The target is a bacterial DUF4365 domain-containing protein.

Target sequence: MNNLNVLNVEKRRKAGHYEILGETYAKLEFFENGWNPYSRFLDIDKVDLIVRRRDSKKSVYKEIQVKYGKLYECTSKWEKALFDVTSWRFFKESEFDEFVDDPNFFIAYVLSDEKSYKGDIFIFPARAFSNLLHSAIRSKDKVKVYISRLCGSNDWVLRKVHNFSTIDNNTTINVSQFHRNFKLLLG

Starting binder sequence: GGNYTPAELADQREILEEAIAVAEDMLDDGYTKMAKRLIRSQMRRVRKIDNPQFDDIMAQLEALDRR

Co-folded model of the target and the binder:
């Protein structure tokens, strides 16, 4: 009984820890890439950050939701044949459907292992991420989003199906274009 | 409502003043939908604080919401 309570507290603490890590890394990345982050306004419907860029005498603003994914080294034989690292988490398929027509809404998807952040951040326009959720693997009433890096490559993919031996359009979607691509914030 | 210390109220006022400045800049630069989301979220914050010393802040937010 007491050991189960301790495990539940540690699980809740780890979840909050990862949210803080994701937001912190994203703020630093936006700042280093020329965007002033505002994170103290809270309770703006699904917005974790507002980021601002000053261009001459006009400001550019974007709204950001930050997502964190924990990276794991692949250990099973079939996964190691294709990928060196992977992250997975659940989403509601429709989670971002309301933002698909908002060109100023983005998802900053931060990946790191427990020990270090190595710069793996993805900038997704809301429409692009919503489309990815609609292509992701179904699991009951949610979708399971795997973002995996190909062995010996800088290419990243989203998995469309479970258990496959070939990387192609039937099994994956290449998401490398979103990796560290802060230029997408400008259109 | 909640109980706020004077230091917490000062922090909240600083955040609200910054949000008003950002919302004004957004409106001036044509980000009307984004500005309205920000304004309305901060009106909720003021209502949650539930303190008359923020009535001036609420009036400013209401004026911005009308733009």
């Amino acid at each position: 009984m007491n050991n189960l309570n301790v495990l539940n507290v540690e699980k809740r603490r780890k979840a909050g820890h990862y949210e803080i890590l994701g937001e912190t890394y994203a703020k630093l990345e936006f700042f280093e890439n020329g965007w002033n982050p505002y994170s103290r306004f809270l309770d703006i419907d699904k917005v974790d950050l507002i980021v601002r860029r000053r261009d001459s005498k006009k400001s550019v603003y974007k709204e950001i939701q930050v997502k964190y994914g924990k990276l794991y080294e692949c250990t099973s034989k079939w996964e190691k044949a294709l990928f060196d690292v992977t992250s997975w988490r659940f989403f509601k398929e429709s989670e971002f459907d309301e933002f698909v027509d908002d060109p100023n809404f983005f998802i900053a998807y931060v990946l790191s292992d427990e020990k270090s952040y190595k710069g793996d951040i993805f900038i997704f326009p809301a429409r692009a991420f919503s489309n990815l959720l609609h292509s992701a693997i179904r699991s009951k009433d949610k979708v399971k989003v795997y973002i995996s890096r190909l062995c010996g490559s800088n290419d990243w993919v989203l998995r469309k199906v479970h258990n496959f031996s070939t990387i192609d359009n039937n099994t994956t979607i290449n998401v490398s274009q979103f990796h560290r691509n802060f230029k997408l914030l400008l259109g | 409502g909640g109980n706020y210390t004077p230091a917490e109220l000062a922090d909240q006022r600083e955040i609200l003043e910054e949000a008003i400045a950002v919302a004004e800049d957004m409106l001036d630069d044509g980000y009307t939908k984004m500005a309205k989301r920000l304004i309305r979220s901060q009106m909720r914050r003021v209502r949650k604080i539930d303190n008359p010393q923020f009535d001036d802040i609420m009036a400013q937010l209401e004026a911005l919401d009308r733009r």

Every structure and outcome here is a computed prediction, and none is a laboratory measurement.

## Step 1: M26 and Y31

Problem: The starting binder is the first reference, the best design so far. What happens when it takes M26→Y in helix 1 and Y31→N in the following loop?

Solution: The variant comes out far behind in the prediction and is dropped. In the reference, binder M26 rests against target I50 and Y61, while binder Y31 covers target V60 and Y61. The variant cannot be placed reliably on the target. Disrupted hydrophobic packing against these strands is a plausible cause, but neither mutation can be singled out.

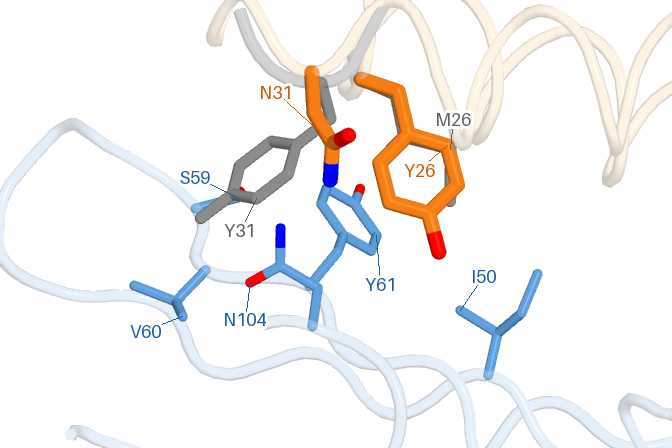
Y31→N and M26→Y are overlaid on the reference pose near target I50, S59, V60, Y61 and N104, with old side chains gray, new ones orange and target residues blue. Here and below, any dashes link polar atoms that lie close in one sampled model; only those that persist from model to model count as bonds in the text.

## Step 2: K33

Problem: Does removing a charge from binder helix 2 with K33→L matter?

Solution: The mutation is predicted to be tolerated, without benefit, so the reference stays. Neither lysine nor leucine keeps in touch with the target, which probably explains the indifference. Elsewhere, binder R44 gains a salt bridge to target D43, and binder L38 leaves target I44.

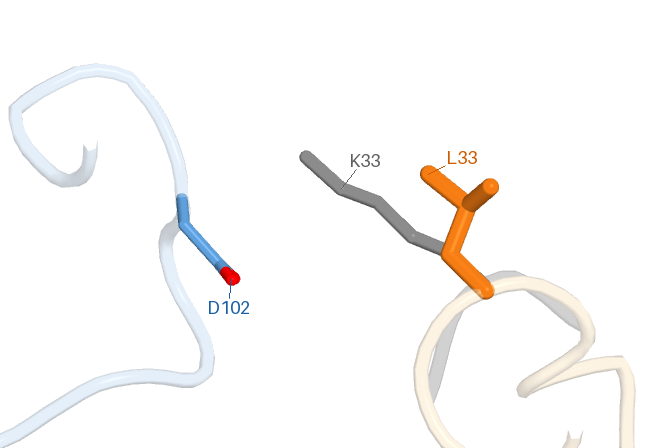
K33→L is shown with target D102.

## Step 3: E24 and Q42

Problem: E24→R reverses a charge in binder helix 1, and Q42→N shortens an amide side chain in helix 2. How does the pair fare?

Solution: It comes out ahead in the prediction and becomes the reference. Binder position 24 has no lasting hold on the target in either form, and N42 keeps the hydrogen bond that Q42 makes to the backbone of target F41. Binder M34, R37 and L38 even lose contacts with target N104, D102 and I44, respectively. The contacts do not explain the gain, and neither mutation can claim it alone.

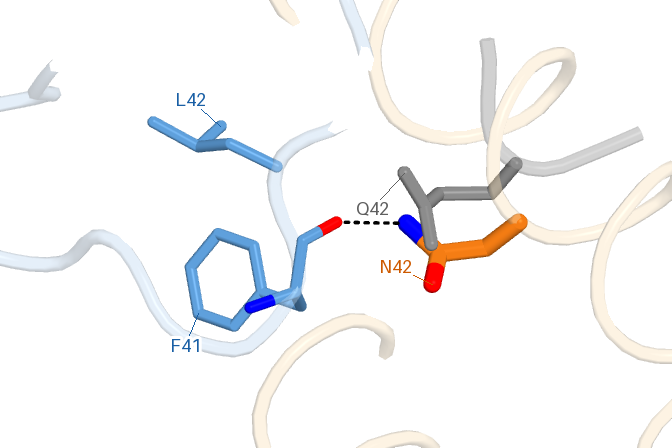
Q42→N is shown beside target F41 and L42.

## Step 4: I15 and M26

Problem: What follows when I15→D and M26→N make binder helix 1 more polar?

Solution: The pair is predicted to be severely damaging and is discarded. Binder I15 normally lies against target R40 and F41, and binder M26 against target I50 and Y61. No dependable arrangement emerges for the variant. Polar groups are costly to pull out of water, so they probably suit these largely hydrophobic contacts poorly.

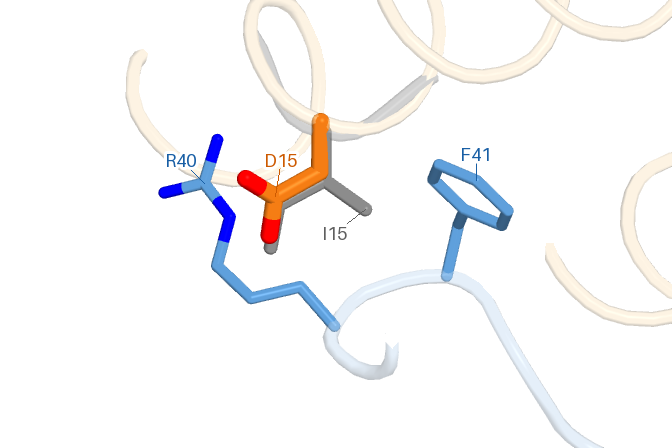
I15→D is overlaid on the reference pose beside target R40 and F41.

## Step 5: V22 and D25

Problem: How does binder helix 1 respond to the aromatic rings of V22→Y and D25→F?

Solution: The design falls far behind in the prediction, and the reference holds. Binder Y22 keeps valine's contacts with target Y38, F41 and Y61 and adds I50. Binder F25, however, only grazes target Y61, whereas D25 hydrogen-bonds to target S59 and Y61. New contacts elsewhere, including a salt bridge from binder D11 to target R40, do not compensate. Lost hydrogen bonds, crowding at position 22, or both may be responsible.

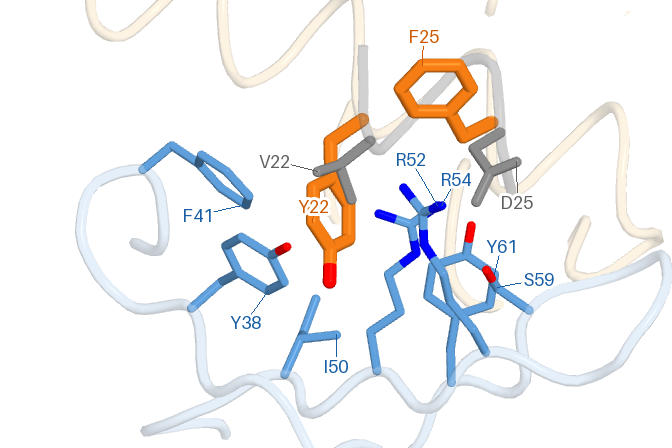
V22→Y and D25→F are shown among target Y38, F41, I50, R52, R54, S59 and Y61.

## Step 6: D29

Problem: D29→N removes a negative charge at the end of binder helix 1. What is the effect?

Solution: This mutation is predicted to be advantageous and joins the reference. Both side chains hydrogen-bond to the backbone of target S59, but the packing shifts from target K58 to S59 itself. A neutral amide may make that bond at a lower cost of shedding water than a carboxylate does.

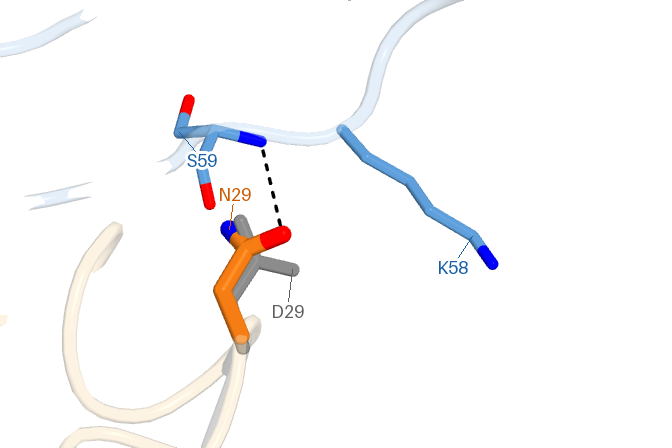
D29→N is shown next to target K58 and S59.

## Step 7: Y31

Problem: What does the larger ring of Y31→W do in the binder's loop?

Solution: It puts the design behind in the prediction, so tyrosine stays. Binder W31 still lies on target V60 and Y61, and it adds contact with target N104 and a hydrogen bond to the backbone of target S59. These additions do not explain the setback, but they show that extra contacts need not improve a design.

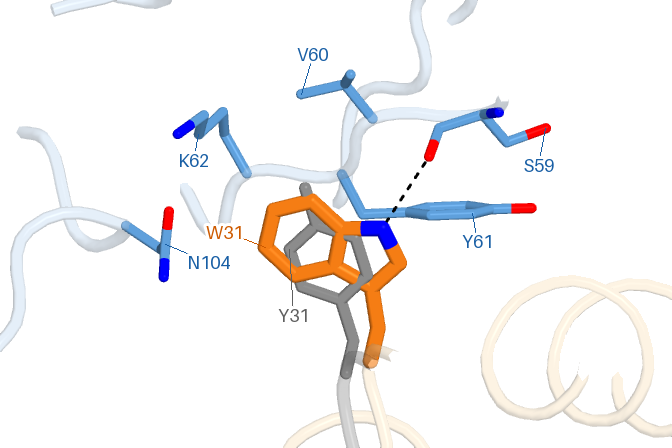
Y31→W is shown with target S59, V60, Y61, K62 and N104.

## Step 8: V22

Problem: V22→I adds a single carbon in binder helix 1. Does it make a difference?

Solution: The two designs come out about level in the prediction, and valine is retained. Isoleucine meets the same target rings, Y38, F41 and Y61. This aromatic patch seems to accept either branched aliphatic side chain.

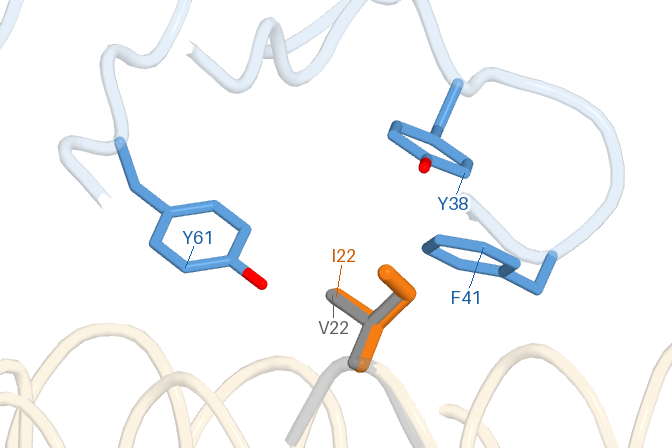
V22→I is shown against target Y38, F41 and Y61.

## Step 9: A19

Problem: What if A19→G strips a methyl group from binder helix 1?

Solution: The change is predicted to be tolerated, though it is not adopted. Binder A19 sits against target F41, which glycine only brushes, and binder R45 gains a hydrogen bond to the backbone of target R40. Either the methyl contributes little or the new bond offsets its loss.

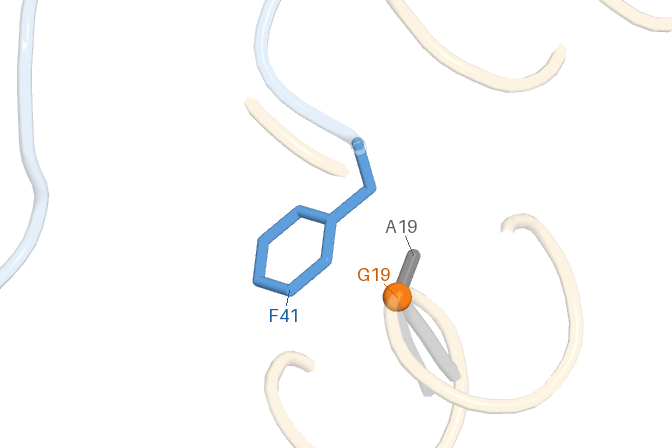
A19→G is shown beside target F41.

## Step 10: V22 and N29

Problem: In binder helix 1, V22→S introduces a hydroxyl and N29→D restores the starting aspartate. Where does this leave the design?

Solution: It lands far behind in the prediction and is set aside. Binder S22 reaches target F41 but loses Y38 and Y61, while binder D29 returns to target K58. Binder D25 also loses its hydrogen bonds to target S59 and Y61. Undoing step 6 probably costs something, and poorer coverage of the aromatic patch may add to the loss.

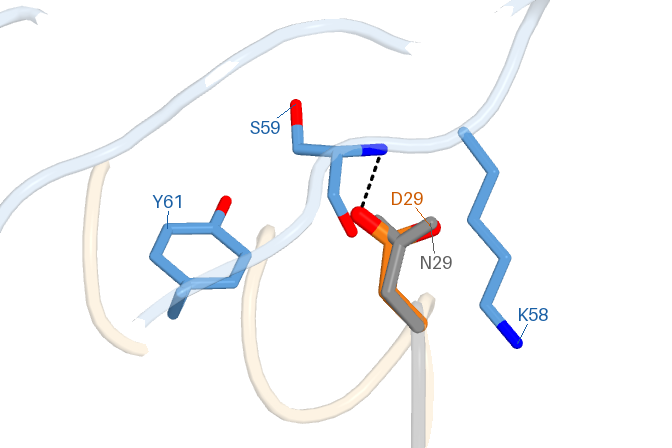
N29→D is shown with target K58, S59 and Y61.

## Step 11: A19

Problem: How does the branched side chain of A19→V fare in binder helix 1?

Solution: Valine is predicted to be damaging, so alanine remains. Binder V19 still meets target F41, but nearby binder I15 no longer does, and gains at binder Y31, L38 and R45 do not make up the difference. Since glycine is tolerated, the likely lesson is that space here is limited and extra bulk displaces a neighbour.

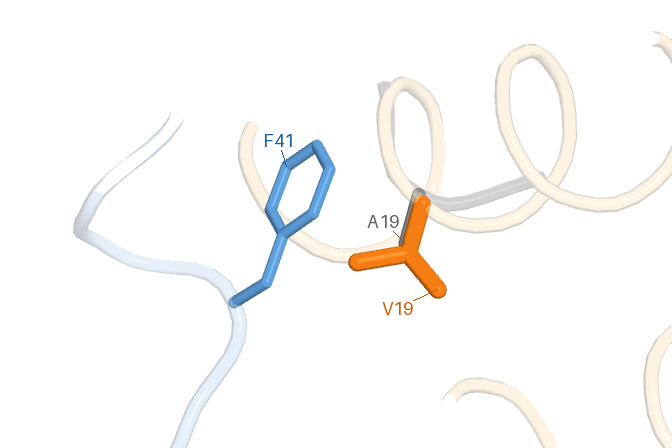
A19→V is shown next to target F41.

## Step 12: E18 and R45

Problem: What comes of removing charges from both binder helices, with E18→L in the first and R45→Y in the second?

Solution: The prediction puts the pair far behind, leaving the reference unchanged. Binder L18 preserves contact with target Y38 and F41 but cannot form glutamate's salt bridge to target R40. Binder R45 only skims target R40, F41 and L42, and tyrosine there finds no consistent partner. The lost salt bridge is the more obvious suspect, although the mutations are not tested separately.

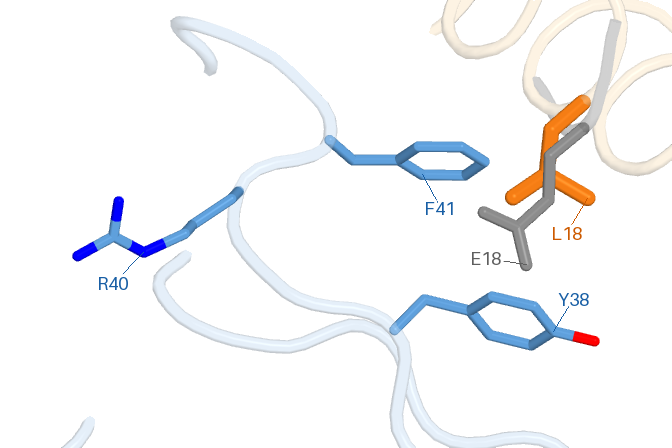
E18→L is shown with target Y38, R40 and F41.

## Step 13: M26 and N42

Problem: M26→L in binder helix 1 and N42→Q in helix 2 both preserve chemical character. What is the result?

Solution: Together they are predicted to be highly damaging, and neither is kept. Binder L26 touches target Y61 but loses I50, which the longer, more flexible methionine reaches. Either amide at binder position 42 bonds to the backbone of target F41. Reach at position 26 may matter, but this pair also reverses part of step 3, so the blame cannot be assigned.

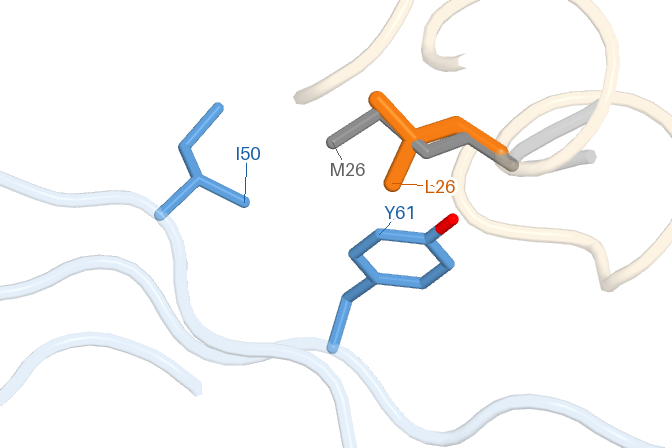
M26→L is shown against target I50 and Y61.

## Step 14: V22

Problem: How does V22→W, alone in binder helix 1, compare with the reference?

Solution: It comes out far behind in the prediction and is rejected. Tryptophan keeps target Y38 and Y61 and reaches I50 and R52, but gives up F41. Binder E18, L38 and N42 lose their contacts with target F41 too. The bulky ring probably pushes the binder away from that residue, consistent with the tolerance for isoleucine and the loss in step 5.

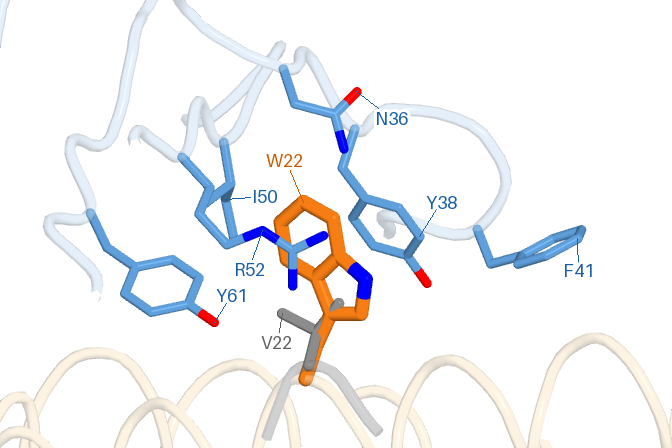
V22→W is shown among target N36, Y38, F41, I50, R52 and Y61.

## Step 15: D25 and R37

Problem: What happens with D25→L in binder helix 1 and R37→Y in helix 2?

Solution: Heavy damage is predicted, and the reference stands. There, binder D25 hydrogen-bonds to target S59 and Y61, while binder R37 lies along target I44 and pairs with target E63. The variant's placement is too uncertain for its contacts to be read. Leucine's side chain cannot hydrogen-bond, which suggests the same difficulty as phenylalanine in step 5, though the new tyrosine may contribute.

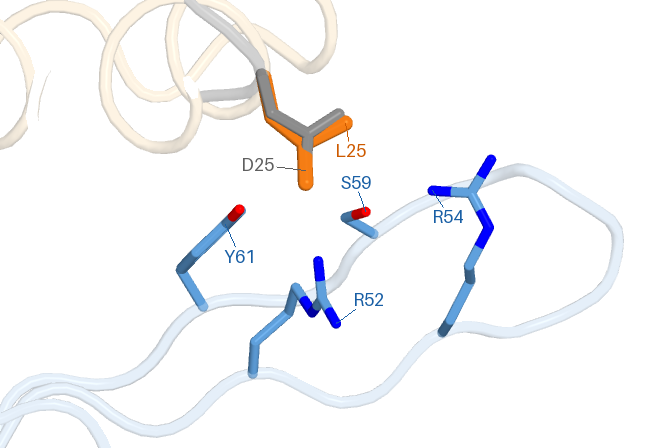
D25→L is overlaid on the reference pose near target R52, R54, S59 and Y61.

## Step 16: R37

Problem: R37→E reverses a charge in binder helix 2. How does the design respond?

Solution: The reversal is predicted to be tolerated, but brings no gain, so arginine stays. The salt bridge to target E63 and the contact with target I44 disappear, and like charges now sit close together. The contacts do not explain the even result, which suggests that this salt bridge is dispensable.

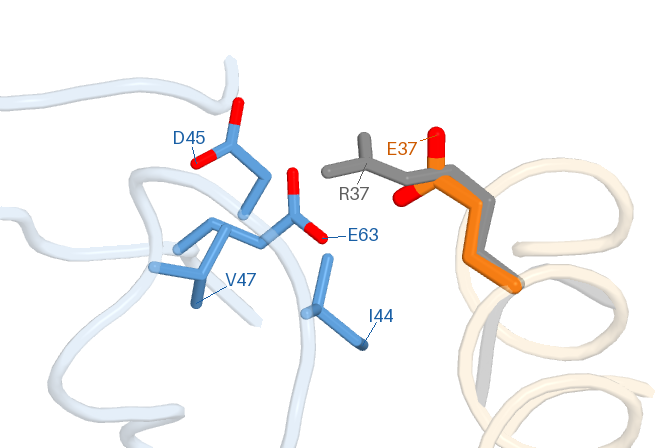
R37→E is shown with target I44, D45, V47 and E63.

## Step 17: L38

Problem: What does the polar amide of L38→Q do in binder helix 2?

Solution: The variant finishes roughly even in the prediction, and leucine is kept. Glutamine preserves contact with target F41 and I44 and adds I50, while binder S41 gains a hydrogen bond to the backbone of target D43. Glutamine's methylene groups may stand in for leucine's nonpolar surface.

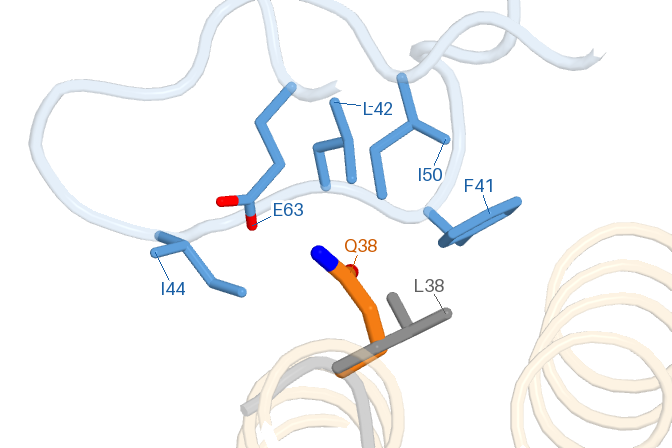
L38→Q is shown among target F41, L42, I44, I50 and E63.

## Step 18: R37 and S41

Problem: What follows when R37→M and S41→V make binder helix 2 more hydrophobic?

Solution: The pair drops far behind in the prediction and is not carried forward. Binder M37 stays against target I44 but loses the salt bridge to target E63. Binder V41 presses on target D43 and I44, which serine hardly reaches. Because step 16 loses the same bridge harmlessly, suspicion falls on valine, which favors helices poorly and may crowd this target loop. No variant isolates it, however.

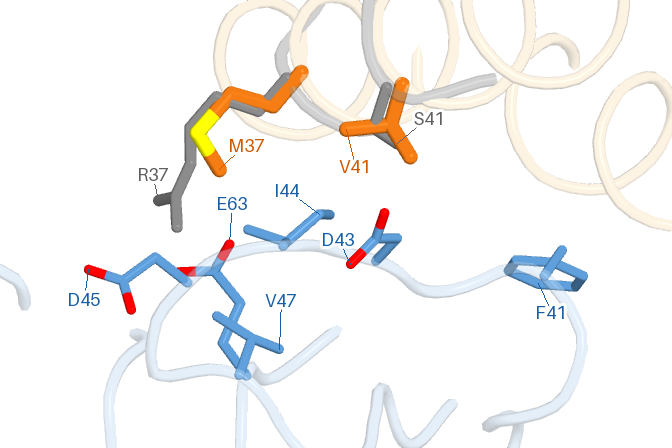
S41→V and R37→M are shown with target F41, D43, I44, D45, V47 and E63.

## What the target wants

The best design carries E24→R, D29→N and Q42→N. It comes out far ahead of the start in the prediction, with a confidently modelled interface.

Final binder sequence: GGNYTPAELADQREILEEAIAVARDMLDNGYTKMAKRLIRSNMRRVRKIDNPQFDDIMAQLEALDRR

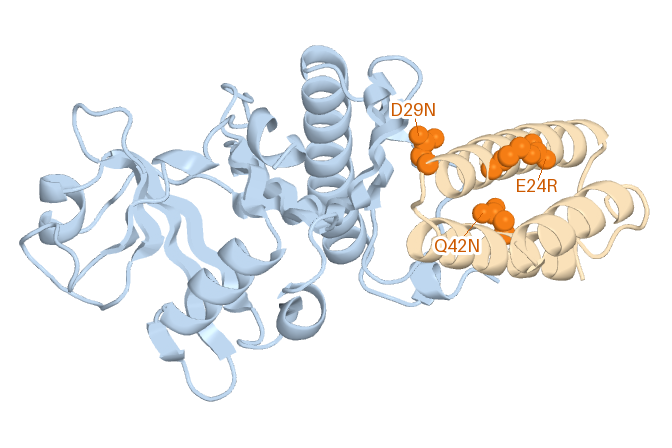
The whole final complex is shown with the target pale blue, the binder pale orange and the side chains that differ from the start as orange spheres.

The predictions favor a binder whose first helix covers target Y38, F41, I50 and Y61 with nonpolar side chains of fitting size. On the binder, that means alanine or glycine at 19 and valine or isoleucine at 22, supported by tyrosine at loop position 31. I15 and M26 also appear worth keeping, though they change only in paired mutations.

Around this core, the favored designs place polar binder residues: E18 opposite target R40, D25 bonding to target S59 and Y61, and asparagines at 29 and 42 bonding to the backbones of target S59 and F41. Of these, only N29 has its benefit isolated. Binder positions 33, 37 and 38 are more forgiving, accepting leucine, glutamate and glutamine, respectively.

The predictions argue against valine at binder position 19 and tryptophan at 22 or 31. Less directly, they discourage small polar residues at 15, 22, 26 and 31, and hydrophobic replacements at 18, 25 and 41. Overall, they favor a close fit around target F41 and Y61, with the bordering polar bonds intact, over added bulk.